Mutational analysis of a minibinder designed against Rhizobiaceae ribonuclease H

Target, ribonuclease H from Rhizobiaceae: MVNVYADGSFRQTSSTGGWAFVVFQNGQEIHRAHGFATGMSNNSFELMAVLKATAWIATERASTSATIWTDSRQTVKGCQISRAIWRNNGWRRIEANPKKRKRVIQDAALWKELDHQLTANPHIRIAWCRGHDDIPGNELADAMARTAAMETHVTIG

Starting minibinder, 72 residues: MTIEEIKQEIESALKNKNHYKAALMTMALYRKVGDKDEILSFIRNVLKAQGVSEDMQDIHEDFRSEVIDDAN

Here is the predicted structure of the unmutated complex.
């Protein structure tokens, strides 16, 4: 049983963000990763964290049931509900009234890649966990993502 | 389709995790009923009866509210 905690962080003042995930197998931490980038948004880094975690599992734990935990309701909504709708709707938001046209899907490229990975790897589940609720894996991923967002300031020197 | 037929299609679609059909039928239901809160309550009751957790009920409600708002 593999449990992964993924989280993203975005610093609006510097337009920098970080993503992180930590992997547990049989209650033991076996891997962690993080990265950073400039631009984008908080939702983008939440999504990126889950995508990076999904890609790692697909490669390094290809035959093992895995759950990726995120505290991002938008990411869970996208993974569990929206991506199937978007795929069947030409990768556009569903809308009944052309006069009320809505925006294209934010981060569509990331969502297409995550959709491809999840579809190819049905042993990977995306689940929601409450943020800031004393869940050690989630708190670790959050701290790593925040630190990664600040690494842009330190390493850019 | 009648309101009851659309409601049955939504219930079946949600049970089978056919979220595209559930979204299309939700828009069709809204066109006949015209009351956003009535539709959201119906969907929450369906999900509750299907054993969906309260957290996922909230996520579904957020999504359905968004779909209805886009249709207006």
């Amino acid at each position: 049983m593999v449990n992964v905690y993924a989280d993203g962080s975005f610093r609006q003042t510097s337009s920098t963000g970080g993503w992180a995930f930590v992997v547990f197998q049989n209650g033991q931490e076996i891997h962690r990763a993080h990265g950073f980038a400039t631009g984008m948004s908080n939702n983008s880094f939440e999504l990126m964290a889950v995508l990076k975690a999904t890609a790692w599992i697909a490669t390094e734990r290809a035959s093992t049931s895995a759950t990726i935990w995120t505290d991002s309701r938008q990411t869970v909504k996208g993974c569990q509900i929206s991506r199937a709708i978007w795929r069947n709707n030409g990768w556009r938001r569903i809308e009944a009234n052309p006069k009320k046209r809505k925006r294209v899907i934010q981060d569509a490229a990331l969502w297409k890649e995550l959709d491809h990975q999840l579809t190819a790897n049905p042993h990977i589940r995306i689940a929601w966990c409450r943020g800031h609720d004393d869940i050690p894996g989630n708190e670790l991923a959050d701290a790593m993502a925040r630190t990664a967002a600040m690494e842009t300031h330190v390493t850019i020197g | 389709m009648t309101i009851e037929e659309i409601k049955q299609e939504i219930e079946s679609a949600l049970k089978n995790k056919n979220h595209y059909k559930a979204a299309l039928m939700t828009m069709a239901l809204y066109r006949k009923v015209g009351d956003k809160d009535e539709i959201l309550s119906f969907i929450r009751n369906v999900l509750k009866a299907q054993g969906v957790s309260e957290d996922m009920q909230d996520i579904h409600e957020d999504f359905r509210s968004e779909v209805i708002d886009d249709a207006n």

The site on the target comprises a helical stretch from Arg73 to Asn89, loop residues Arg93 to Ala96 and Arg103, and the strand residue Trp128. It mixes basic side chains with nonpolar ones such as Ile81, Ile85 and Ile94. The starting binder faces it with helices 2 and 4. All structures and binding outcomes described here are computed predictions, not measurements. Mutations are in the binder, and each variant is compared with the parent sequence, meaning the best design up to that point.

(1) The Y20W+E66R variant is predicted to bind the target far worse. In the parent, Tyr20 of helix 2 lies against target Ile85, Asn88 and Ile94, while Glu66 of helix 4 forms salt bridges with target Lys77 and Arg93. The variant cannot be placed reliably on the target. Arginine would bring a positive charge between basic residues, and the larger indole may fit poorly, but this pair does not separate the two effects. The starting sequence remains the parent.

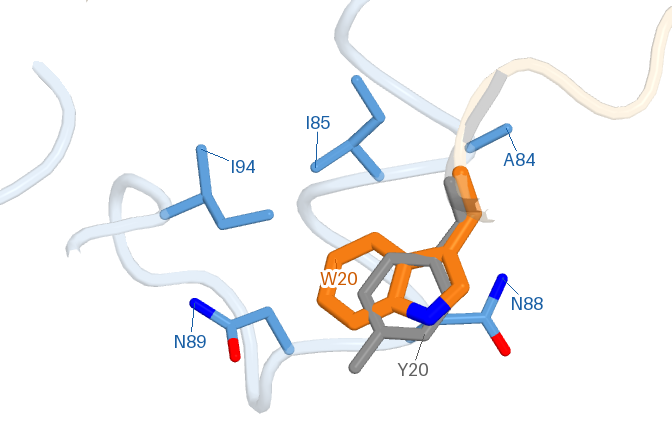
Y20W overlaid on the parent pose near target Ile85, Asn88 and Ile94, with the old side chain in gray, the new one in orange and target residues in blue. Throughout, dashed lines are the polar contacts of just the one model drawn; a bond that most other predictions lack is treated as absent in the text.

(2) Under E66K, predicted binding is severely impaired. Again no dependable complex emerges, this time from a single mutation. Replacing the carboxylate with an amine presumably turns attraction to target Lys77 and Arg93 into repulsion. The same charge reversal could account for variant 1 without any contribution from the tryptophan. Glu66 is retained.

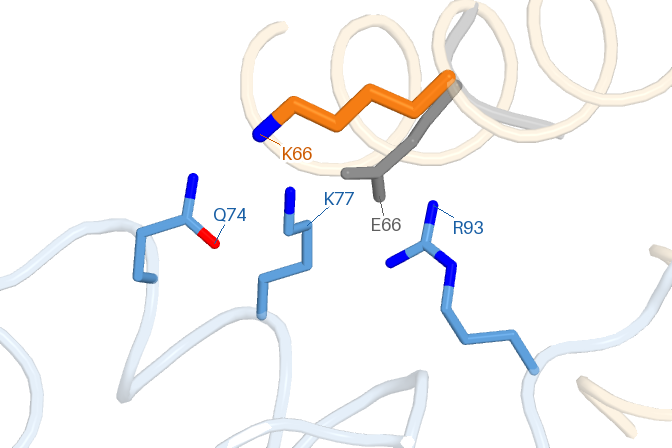
E66K overlaid on the parent pose, with target Gln74, Lys77 and Arg93.

(3) Carrying A71M, the design is predicted to be a stronger binder than its parent. Ala71, at the end of helix 4, only grazes target Ala96 and Asn97, whereas methionine rests against Ala96. The longer nonpolar side chain probably covers surface that a methyl group cannot reach. The gain comes despite the loss of a backbone hydrogen bond from binder Asn72 to target Lys100. A71M enters the parent sequence.

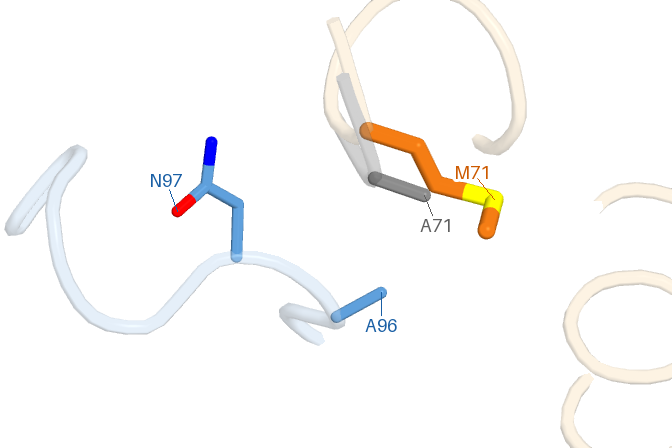
A71M beside target Ala96 and Asn97.

(4) In this model, H19Y+Y20M appears to leave the binder much worse at binding the target. Binder His19 normally hydrogen-bonds to the backbone of target Gln80 and contacts Ile81 and Ile85, next to the surface covered by binder Tyr20. With both replaced, the binding mode becomes uncertain. Tyrosine may be too long to reproduce the histidine's hydrogen bond, although the loss of the ring at position 20 may also contribute. Neither mutation is kept.

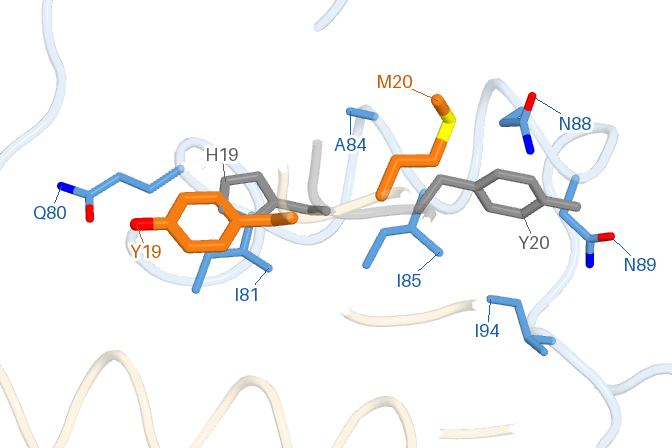
H19Y+Y20M with target Gln80, Ile81, Ile85, Asn88 and Ile94.

(5) F63D, when placed in the parent sequence, leaves predicted binding about where it was. Phe63 of helix 4 contacts target Lys77, Ile81 and Ile85, and aspartate keeps Lys77 and Ile81 but no longer reaches Ile85. Elsewhere, binder Glu66 gains packing against target Arg93, and binder Leu24 loses target Ile94. The aromatic ring thus seems dispensable in this background, though the acid makes no salt bridge in its place. The parent is unchanged.

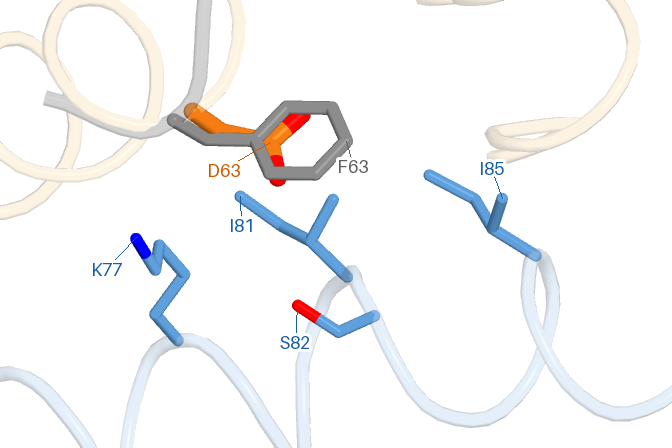
F63D among target Lys77, Ile81 and Ile85.

(6) M27R+M71E appears detrimental to modelled binding. In helix 2, Arg27 still lies against target Ile94 and Ala96, as methionine did. Binder Glu71 gives up the packing on target Ala96 and makes a backbone hydrogen bond to Lys100, while binder Leu24 loses target Ile94. Charged side chains may suit this nonpolar part of the loop less well, but the cost cannot be assigned to either mutation. Both methionines stay.

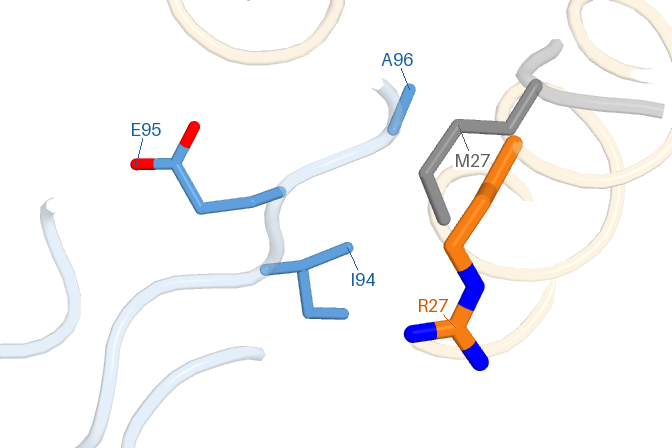
M27R next to target Ile94, Glu95 and Ala96.

(7) The A49R+I68V variant is predicted to bind the target better. Neither position 49, in helix 3, nor position 68, in helix 4, touches the target consistently before or after mutation, so the contacts do not explain the gain. An effect on the binder's own helix packing is possible. Both mutations join A71M in the parent sequence.

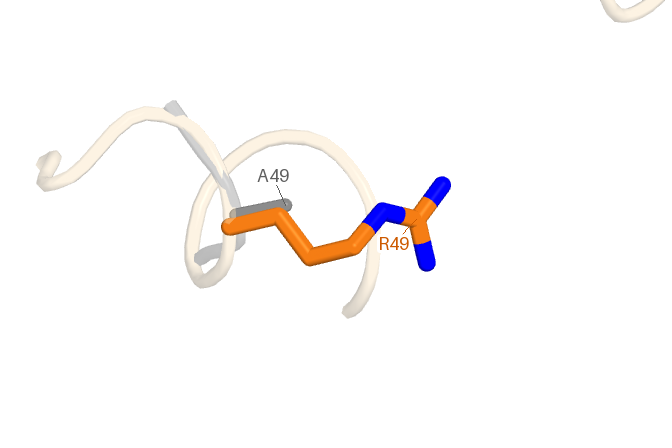
A49R, with no target residue close enough to be drawn.

(8) With F63D introduced into this new parent, predicted binding is severely impaired. Phe63 again starts out against target Lys77, Ile81 and Ile85, but the aspartate variant now has no reliable placement. The contrast with variant 5 involves only the A49R+I68V background, and the contacts offer no reason for it. A carboxylate beside target isoleucines may be a marginal fit, tolerated in one context and not in another. The mutation is discarded.

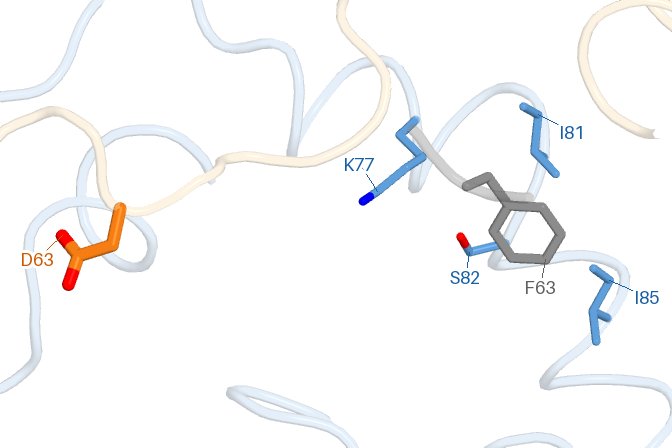
F63D overlaid on the parent pose, with target Lys77, Ile81 and Ile85.

(9) Carrying F63A+R64Y, the design is expected to bind more strongly than its parent. Binder Ala63 keeps contact with target Lys77 and Ile81 but not Ile85, and Tyr64 reaches target Ile81, where arginine made no lasting contact. New packing also appears between binder Ala23 and target Ile85, binder Asp62 and target Lys77, and binder Val67 and target Ile94. A small, uncharged residue at 63 may let the helices settle closer while the tyrosine adds nonpolar surface, although neither mutation is tested alone. Both are carried forward.

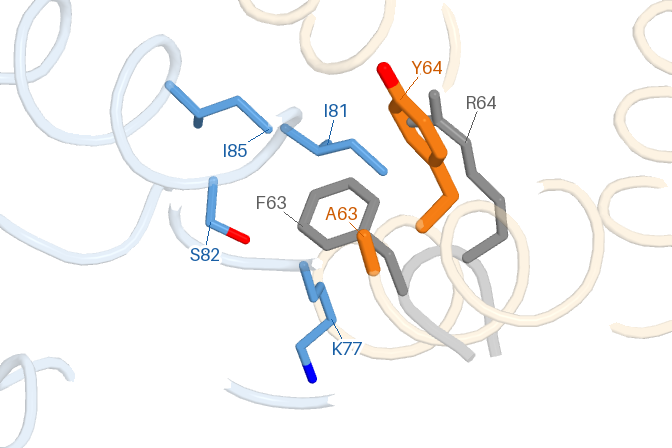
F63A+R64Y facing target Lys77, Ile81 and Ile85.

(10) In this model, Y20E+D62E appears to leave the binder no better or worse at binding the target. Binder Glu20 retains target Asn88 but loses Ile85 and Ile94, and binder His19, Leu24 and Met27 also shed nonpolar contacts. Binder Glu62 keeps the hydrogen bond to target Gln74 and the packing on Lys77, while its salt bridge moves from Lys77 to Arg73. Binder Asp70 gains contact with target Ile94. Gains and losses may cancel, and Tyr20 appears replaceable in this combination. The parent stands.

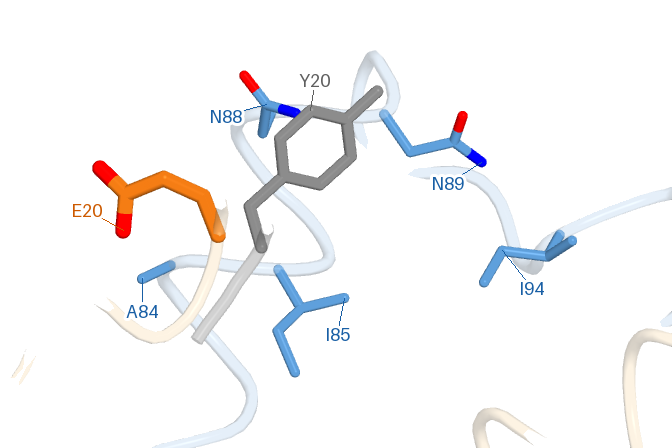
Y20E near target Ile85, Asn88 and Ile94.

(11) L24F+Y64L, when placed in the parent sequence, shifts predicted binding unfavorably. Binder Leu24 contacts target Ile94 and binder Tyr64 contacts target Ile81, but neither replacement holds a steady contact. Binder Met56 also loses target Val76. Both positions remain hydrophobic, which suggests that shape and reach matter beyond nonpolar character. The pair is not adopted.

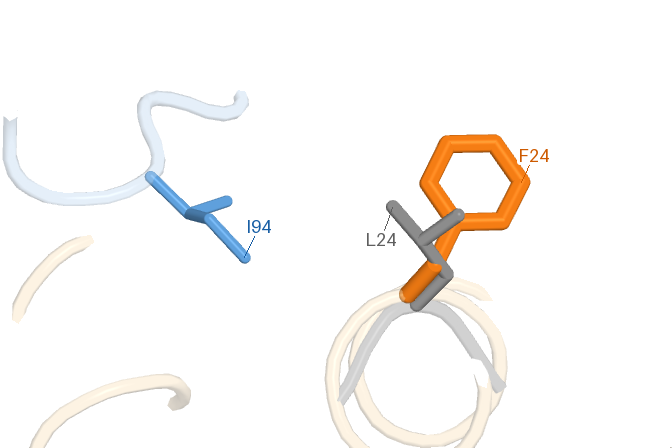
L24F with target Ile94.

(12) D55F+N72K appears inconsequential for predicted binding. In helix 4, Asp55 touches only target Trp128, whereas phenylalanine also covers Arg73 and Val76. However, binder Met56 and Ile59 both lose Val76, so the ring may simply take over existing packing. At the binder's C terminus, Asn72 skims target Arg103, and lysine is similarly peripheral to Lys100 and Arg103. The parent is retained.

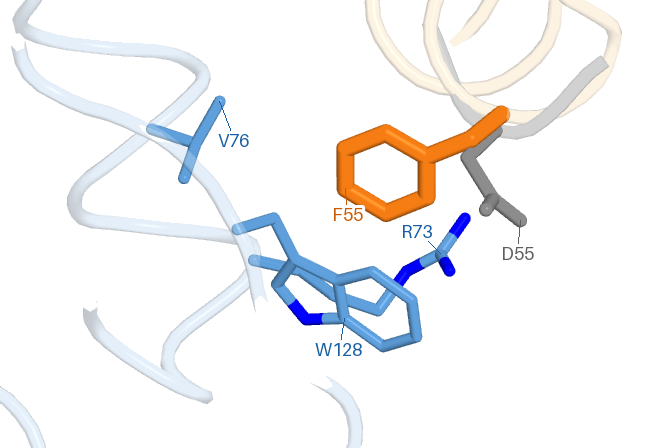
D55F beside target Arg73, Val76 and Trp128.

(13) The H19Q+D70E variant is predicted to bind the target worse. Binder Gln19 keeps target Ile81 but loses Ile85 and the hydrogen bond to the Gln80 backbone. Binder Glu70 preserves the salt bridges to target Arg93 and Arg103, yet loses the packing and backbone hydrogen bond that aspartate makes with Arg103. Its longer side chain also brings negative charge close to target Glu95, and binder Leu24 loses target Ile94. Either mutation could be responsible, and neither is kept.

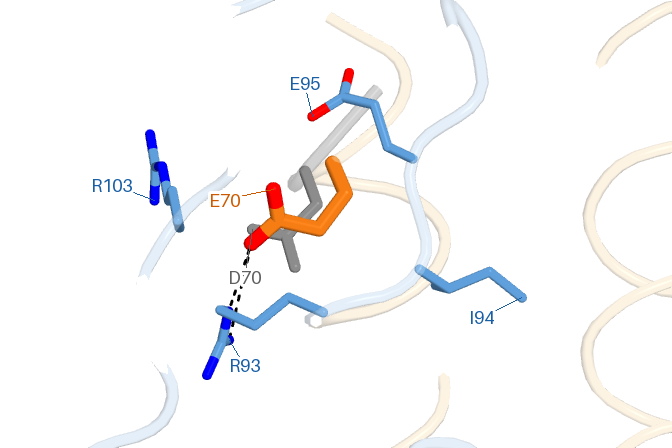
D70E among target Arg93, Glu95 and Arg103.

(14) Under D62N, predicted binding is preserved. Binder Asp62 hydrogen-bonds to target Gln74 and forms a salt bridge with Lys77. Asparagine gives up both, but hydrogen-bonds to Lys77 and still lies against it. A polar contact therefore seems sufficient here, without a formal charge. With no gain, Asp62 stays.

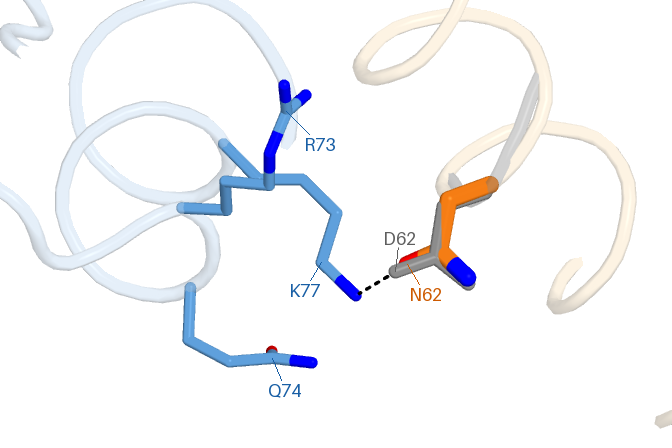
D62N with target Arg73, Gln74 and Lys77.

(15) Carrying D55E, the design is predicted to bind about as well as its parent. Glutamate rests on target Trp128 just as aspartate does, and the extra methylene brings no new contact. Together with variant 12, this suggests a permissive position at the edge of the site. The parent is unchanged.

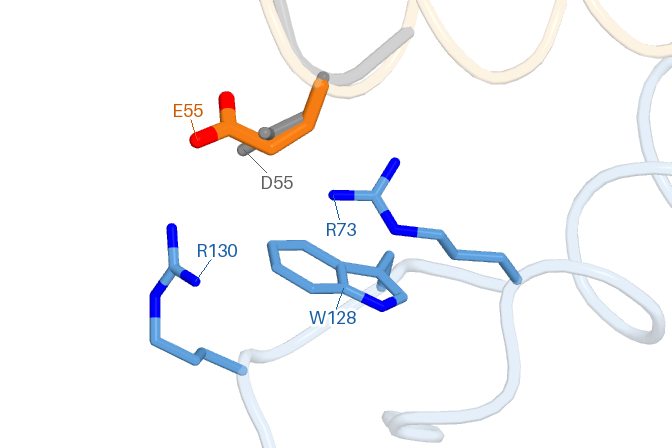
D55E near target Arg73, Trp128 and Arg130.

(16) In this model, A23G+L24F appears to leave the binder worse at binding the target. Glycine removes the methyl group that touches target Ile85, and Phe24 again fails to keep the leucine's contact with target Ile94. Binder His19 and Tyr20 also lose Ile85, and Tyr20 loses Ile94, although binder Asp70 gains it. Helix 2 seems to loosen from the target, perhaps helped by glycine's low helix propensity. L24F occurs in two weaker variants but never alone, so its share is uncertain. Neither mutation is adopted.

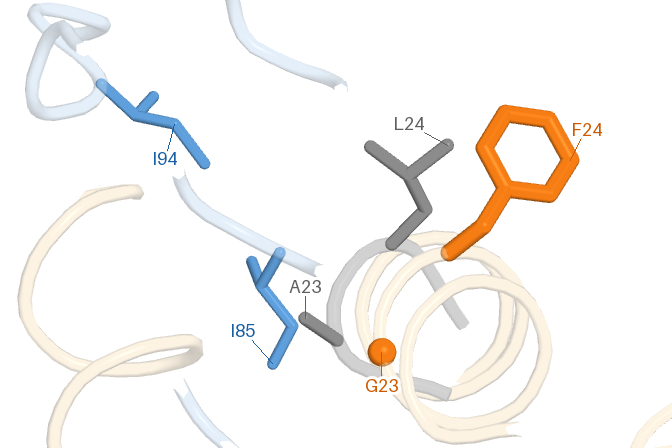
A23G+L24F opposite target Ile85 and Ile94.

The best design is variant 9, which carries A49R+F63A+R64Y+I68V+A71M. It is predicted to bind far better than the starting sequence, and its interface is modelled with confidence.

Final sequence: MTIEEIKQEIESALKNKNHYKAALMTMALYRKVGDKDEILSFIRNVLKRQGVSEDMQDIHEDAYSEVVDDMN

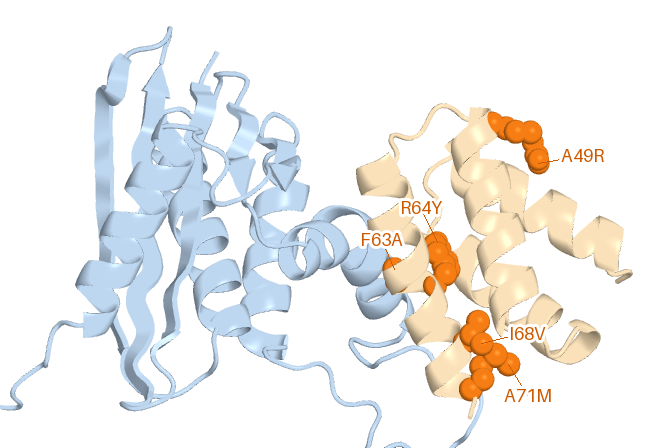
The final complex, with the target in pale blue, the binder in pale orange and side chains that differ from the start as orange spheres.

For this target, the predictions favor close nonpolar packing on Ile81, Ile85, Ile94 and Ala96, bordered by acidic side chains. On binder helix 2, His19 supplies a hydrogen bond to the target Gln80 backbone, while Ala23, Leu24, Met27 and the more replaceable Tyr20 cover nonpolar surface. On helix 4, Met56, Ile59, His60 and Val67 extend the packing, though they are not varied here. The favored choices nearby are a small Ala63 paired with an aromatic Tyr64, and a long nonpolar Met71. Binder Glu66 faces target Lys77, and the short acid Asp70 meets target Arg93 and Arg103. Binder position 62 accepts an acid or an amide, position 55 tolerates acidic or aromatic residues, and Arg49 with Val68 is favored without direct contact.

The clearest thing to avoid is positive charge at binder position 66, and aspartate at 63 is unreliable. On evidence from paired mutations only, the predictions also disfavor replacing His19, glycine at 23, phenylalanine at 24, leucine at 64, glutamate at 70, and charged residues at 27 and 71.